User: The target is a GAF domain-containing protein from unclassified Deltaproteobacteria, possibly just one domain of it. Where does this 67-residue minibinder sit?

Target: MRRQCFVAGEKMPNEACKEFVCAIMAVLADLTLTRERRGTGERLVAGLAAVMEGEAVGLYEVRPGTPPELVLRWVVGDPDRLKIPNEWTLEMSANSLTWVTEDWGTLTCFPISERRGQLSQILAISGQMEPDRQHMLVAALGVYAHHLWLFDESHHGELAPATSRCLKST

Starting binder: SPFDVDIDGDNVQRLYSYETPDPDDPDPNALNTPEAYIFRDEDGDIRALLRFRFADGEVMAAVLLLQ

Backbone model:
Amino acid sequence: MRRQCFVAGEKMPNEACKEFVCAIMAVLADLTLTRERRGTGERLVAGLAAVMEGEAVGLYEVRPGTPPELVLRWVVGDPDRLKIPNEWTLEMSANSLTWVTEDWGTLTCFPISERRGQLSQILAISGQMEPDRQHMLVAALGVYAHHLWLFDESHHGELAPATSRCLKST
Amino acid sequence: SPFDVDIDGDNVQRLYSYETPDPDDPDPNALNTPEAYIFRDEDGDIRALLRFRFADGEVMAAVLLLQ
Repeated sequence: MRRQCFVAGEKMPNEACKEFVCAIMAVLADLTLTRERRGTGERLVAGLAAVMEGEAVGLYEVRPGTPPELVLRWVVGDPDRLKIPNEWTLEMSANSLTWVTEDWGTLTCFPISERRGQLSQILAISGQMEPDRQHMLVAALGVYAHHLWLFDESHHGELAPATSRCLKST
Repeated sequence: SPFDVDIDGDNVQRLYSYETPDPDDPDPNALNTPEAYIFRDEDGDIRALLRFRFADGEVMAAVLLLQ
């Protein structure tokens, strides 16, 4: 029993980890500057696809139903590598789930919930993702989810601050 | 500085924190420690702190304006 992703000296060097973190922070900085809720998911997928070169990246919308329906809204790369197994509703309770299939290899999925914890989106990334990267991405996706929640609140009762165009902080 | 932000204030919401096992037994494969928080700044704007603590002791952080 070994972590296959780091067996044979495949552990990430510190510089590679730091480059990944910088890239993820840049993706978040870019998407948090958008003032359009509709485009935020597309920016997430495009930014992550540039970070995850050679992999497919997709964002599923979870539509309510019995069973819930998954609709792939945004994708970069081969969508056949992003097919989520039918058992997903029984297993999607963790911060990420990894599946191995014989047909298209490894798939890692990240649940994204709305403000009250209802699952609303699933980010799917093909290929093998090292546990450190999974944890880093989960943290970033929490920020992405909260950014979306703020769009909903600002639409109903809060005016966008005038300073949002004049101030930029990263 | 964003590298040393004190997040013990009442206006901070923790979104994510991962703890490495046993700090007294360093593992060369130890995971880096990501953190994510939401807070209001002094002007009332909502910001996110995303902070990563690496096993070598270096810290990288970003403070983002969310609204």

Model: Its four strands lie across target helices, mainly the stretches from Cys17 to Thr32 and His135 to Leu150. The structures here are models, so every effect on binding is a prediction.

User: Take that binder as the template, replaced whenever a mutant improves on it. What does M60K do? Met60, on strand 4, rests against target Lys18, Val21 and Cys22.

Model: Predicted affinity is far lower, and no reliable pose emerges. Lysine probably brings an unwelcome charge to a greasy patch beside the target's own lysine.

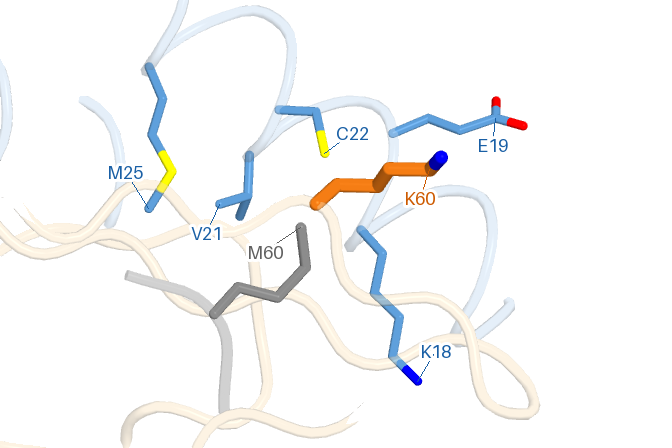
M60K laid onto the template's pose near target Lys18, Val21 and Cys22, with the old side chain gray, the new orange and target residues blue. Each close-up shows one of several predicted models, with close polar atoms joined by dashes; some don't hold up in repeat predictions, and the text doesn't count them.

User: And Q13E with A61E? Gln13 grazes target His146, and Ala61 grazes target Met25.

Model: A predicted gain, making this the template. The pose shifts, but both contacts stay marginal. Added negative charge may suit nearby target arginines, though neither swap can be credited alone.

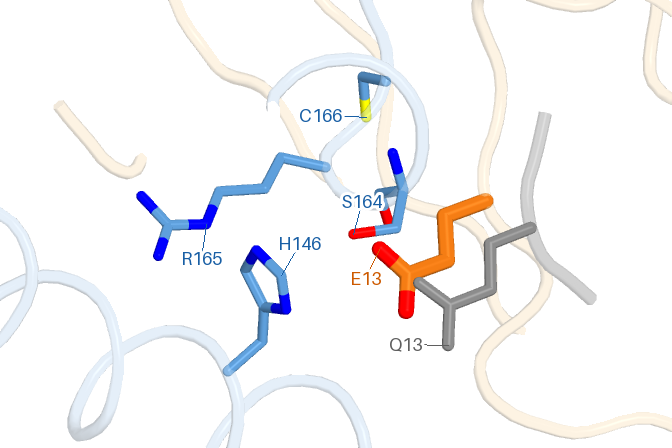
Q13E with target His146 and Arg165.

User: What about Y16N with L50F? Tyr16 hydrogen-bonds to target His135 and touches Val138 and Ala139; Leu50 meets target Leu28, Ala139 and Ala140.

Model: Predicted affinity is lower. Asn16 keeps only Ala139, while Phe50 trades Ala140 for Met25, which binder Phe52 loses. Reduced coverage at 16 or crowding at 50 could be responsible.

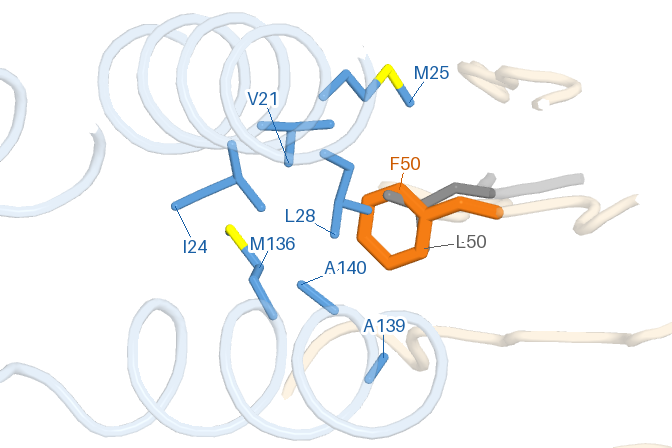
L50F with target Met25, Leu28, Ala139 and Ala140.

User: A48L with Q67E? Ala48 sits against target Val143, and Gln67 brushes target Leu150.

Model: The predicted loss is large, with no trustworthy pose. Leucine may not fit where strand 3 meets the helix, but the glutamate could also contribute.

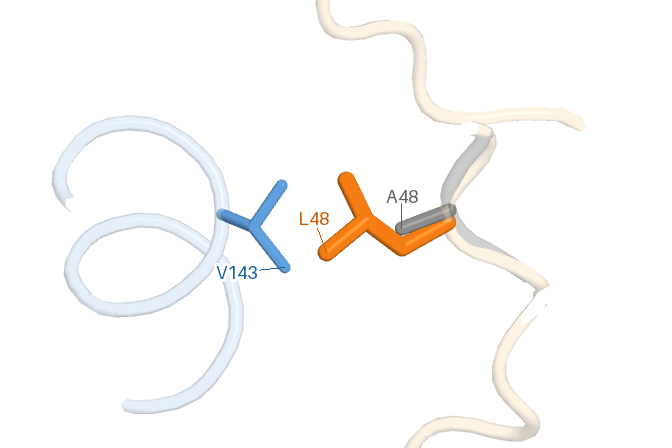
A48L laid onto the template's pose beside target Val143.

User: E13Y with L65M? Glu13 hardly reaches target His146, and Leu65 skims target Thr32 and Arg35.

Model: Predicted affinity is about unchanged, so the template stays. Tyr13 lies against His146 and Ala160, and Met65 remains peripheral. Binder Tyr16 loses its hydrogen bond in the shifted pose, so the changes may cancel.

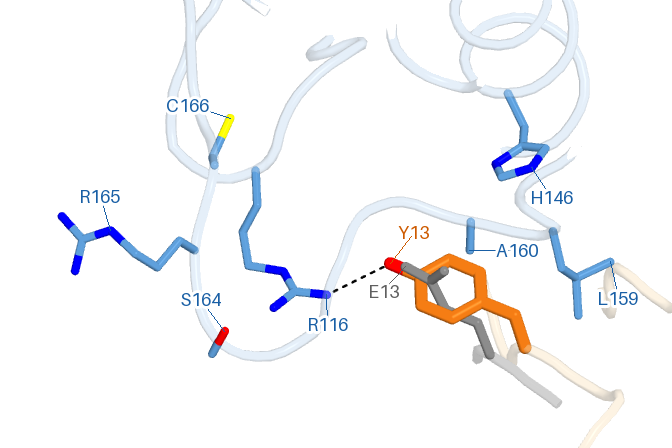
E13Y with target His146 and Ala160.

User: How about M60F with L66H? Met60 covers target Lys18, Val21 and Cys22; Leu66 contacts target Thr32, His147 and Leu150.

Model: A large predicted loss. Phe60 adds Met25, while His66 hydrogen-bonds to His147 and trades Thr32 for Phe151. The added contacts don't explain it; perhaps a rigid ring or a polar group fits less well than the original aliphatic chains.

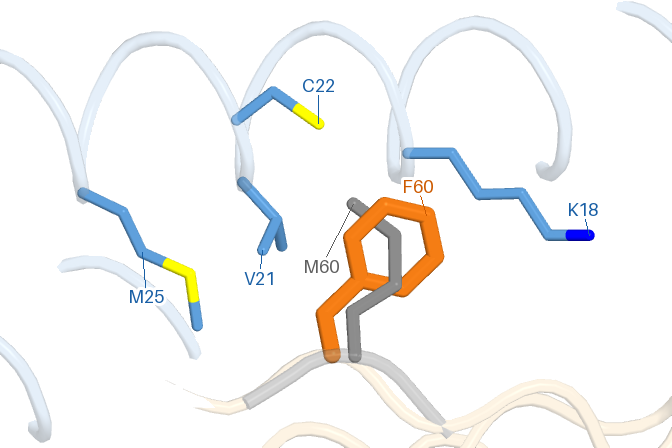
M60F with target Lys18, Val21, Cys22 and Met25.

User: Y16F alone? That removes the hydroxyl that bonds to target His135.

Model: Predicted affinity holds level. Phe16 still covers target Val138 and Ala139, and binder Arg40 gains hydrogen bonds to the target backbone. The ring seems to matter more than the hydroxyl.

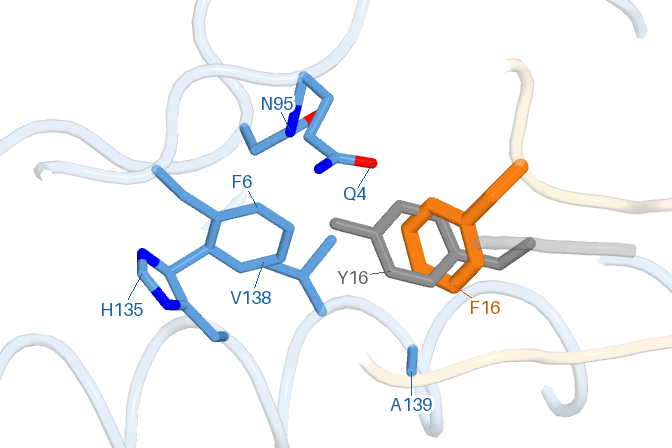
Y16F with target His135, Val138 and Ala139.

User: Y18W? Tyr18, on strand 1, leans on target His135.

Model: There is no clear predicted change. Tryptophan meets the same histidine, suggesting that either ring serves.

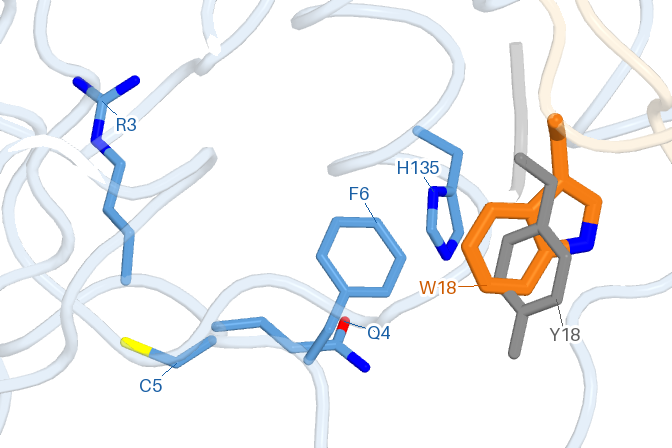
Y18W with target His135.

User: And E13R, at the glutamate grazing target His146?

Model: This one is a predicted loss. Arg13 finds no lasting contact. Since tyrosine is tolerated here, the likely trouble is positive charge near target arginines such as Arg165.

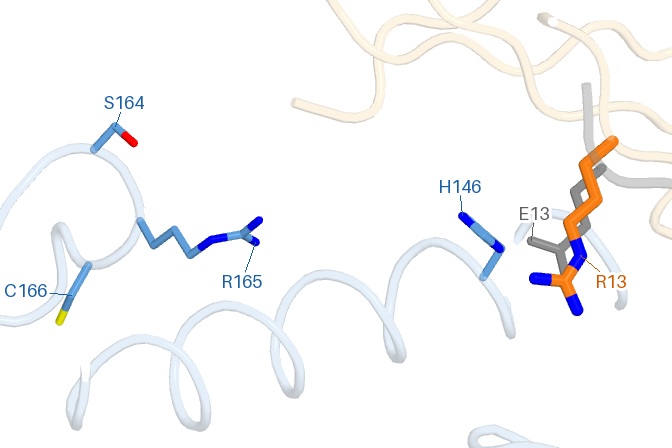
E13R with target His146 and Arg165.

User: I38F with E58K? Ile38 contacts target His146, and Glu58 forms a salt bridge with target Lys18.

Model: Predicted affinity is much lower, and the binder has no convincing placement. Lys58 would turn attraction into repulsion, and Phe38 might crowd the helix, but their effects can't be separated.

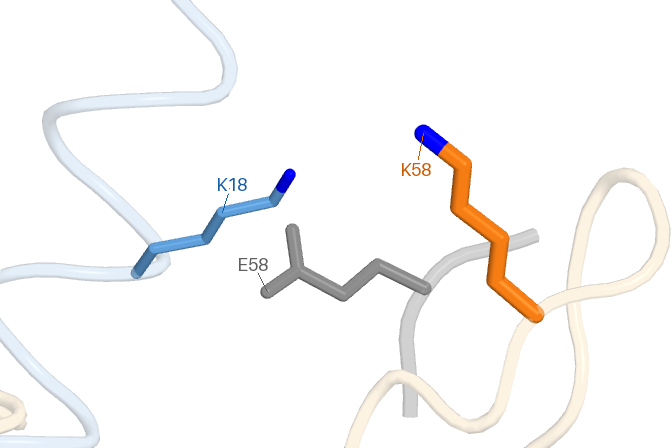
E58K laid onto the template's pose beside target Lys18.

User: N11G with F39M? Asn11 just reaches target Cys166, and Phe39 has no regular target partner.

Model: The mutant has lower predicted affinity. Neither new residue holds onto the target, so contacts explain little. A looser loop or a less well supported sheet is possible.

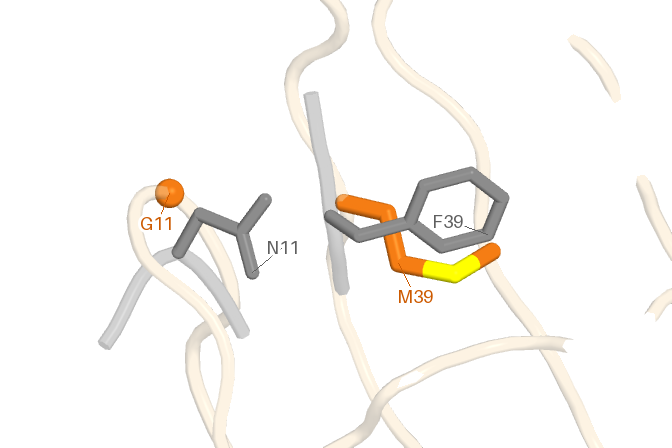
N11G and F39M, with the old binder laid onto the new pose and no target residue close enough to draw.

User: P21W with N32R? Neither Pro21, in a loop, nor Asn32, on strand 2, consistently touches the target.

Model: Predicted affinity is higher, and both swaps enter the template. The new residues make no stable contact either. As the pose shifts, binder Thr20 reaches target His135 and binder Phe52 reaches target Ala139, while other contacts drop away, so the benefit is probably indirect.

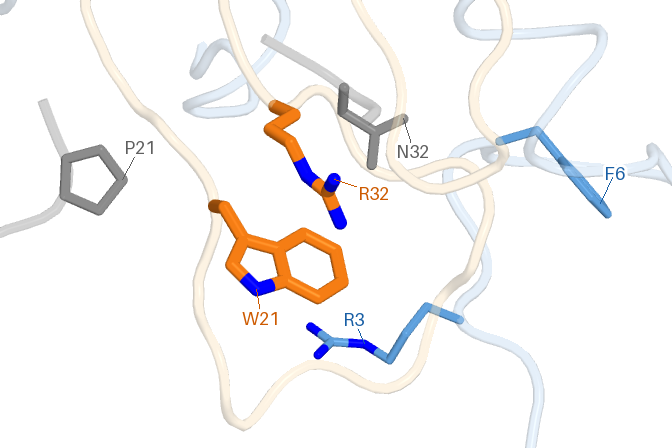
N32R and P21W with target Arg3 and Phe6.

User: A30K with Y37P? Ala30 brushes target Asp132, while Tyr37 has no persistent target contact.

Model: That brings a large predicted loss. Neither replacement engages the target, and binder Tyr16, Thr20 and Asn29 lose contacts. Proline lacks a backbone NH and may disrupt strand 2, though the lysine's part is unknown.

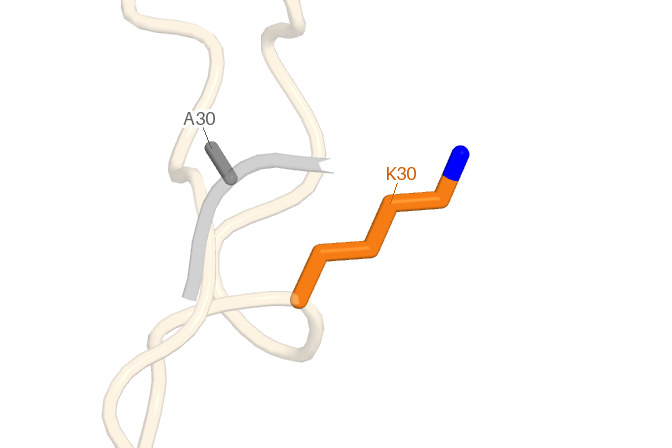
A30K, with the old binder laid onto the new pose and no target residue close enough to draw.

User: E35I? Glu35, on strand 2, only skims target Ala139.

Model: Predicted affinity is far lower. Ile35 has no steady partner, and binder Asn29 and Leu31 lose target Asn14 and Asp132. The glutamate may help position that loop, although its own target contact doesn't explain the effect.

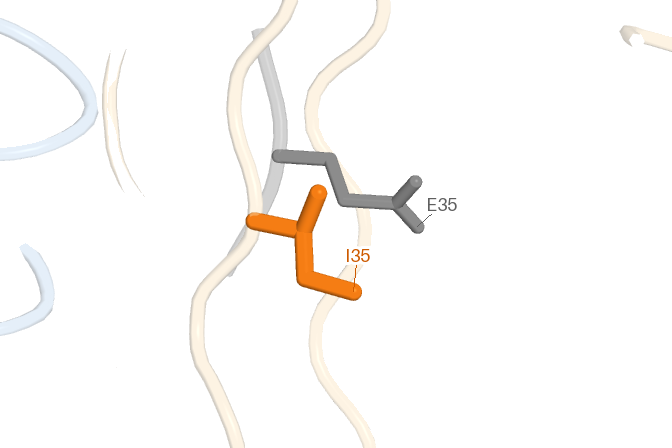
E35I, with no target residue close enough to draw.

User: P34A? Its neighbor Pro34 rests on target His135.

Model: A predicted gain, and the template takes it. Ala34 keeps His135, while binder Thr20 loses it. The contacts offer no clear reason; restoring a backbone NH may let strand 2 settle better.

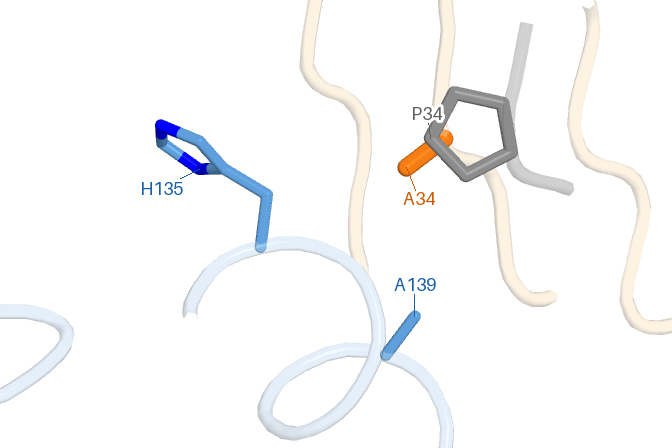
P34A with target His135 and Ala139.

User: A36L with M60Y? Ala36 faces target Ala139, and Met60 now touches target Lys18 and Val21.

Model: Together they give a predicted loss, so the template stands. Leu36 reaches Gly142 and Val143 instead, and Tyr60 adds Cys22. Binder Leu15 loses Gly142, and Glu13 loses a salt bridge the template makes with target Arg115. Extra bulk at either site may displace the sheet.

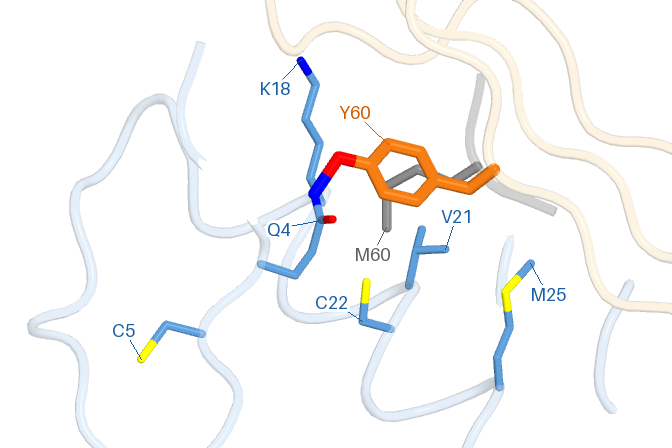
M60Y with target Lys18, Val21 and Cys22.

User: F3M with L15V? Phe3 makes no sustained target contact, and Leu15 covers target Gly142 and Val143.

Model: Predicted affinity stays much the same. Met3 remains unengaged, and Val15 keeps only Gly142. Apparently a shorter nonpolar chain suffices there.

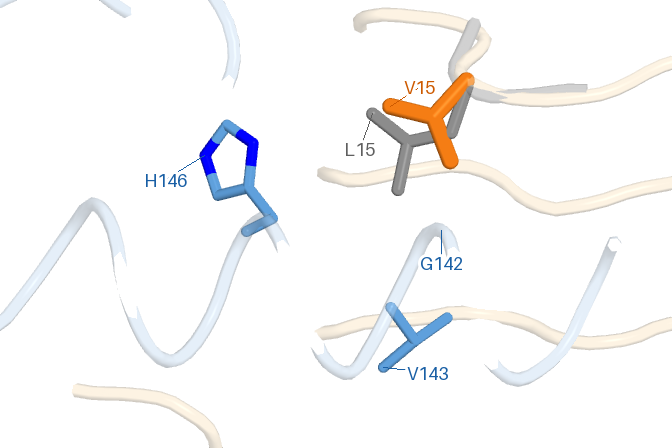
L15V with target Gly142, Val143 and His146.

User: I38V, trimming the isoleucine against target His146?

Model: Neither a predicted gain nor a loss. Val38 keeps that contact, and binder Leu15 moves onto His146 too, so the missing carbon seems dispensable.

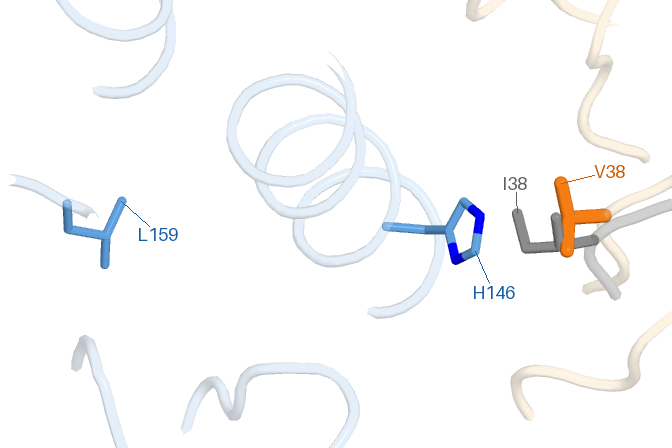
I38V with target His146 and Leu159.

User: Which design comes out best?

Model: The template carrying Q13E, P21W, N32R, P34A and A61E. Its predicted affinity is far higher than the start's, and its interface is confidently modeled.

Final binder: SPFDVDIDGDNVERLYSYETWDPDDPDPNALRTAEAYIFRDEDGDIRALLRFRFADGEVMEAVLLLQ

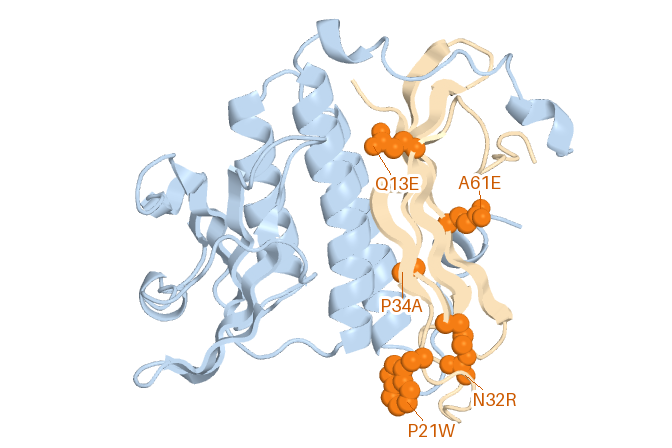
The final complex, with the target pale blue, the binder pale orange and side chains that differ from the start as orange spheres.

User: So what does this target want from a binder?

Model: The predictions favor a close-fitting nonpolar sheet with charged edges. Binder Leu50, Phe52, Met60, Leu64 and Leu66 cover the target surface that includes Val21, Met25, Leu28, Ala139 and Leu150. Alanines at binder positions 34, 36 and 48 lie close against target His135, Ala139 and Val143. Aromatic rings suit positions 16 and 18, near target His135, and modest branched chains suffice at 15 and 38.

At the edges, binder Asp56 and Glu58 pair with target Lys18, Glu13 with target Arg115, and Glu61 with target Arg2. Keep binder Glu35 too, despite its slight contact.

The clearest things to avoid are lysine at 60, arginine at 13 and isoleucine at 35. Extra bulk at 36, 38, 48, 50 or 60, lysine at 58 and proline at 37 also look unfavorable, though that evidence comes only from paired swaps.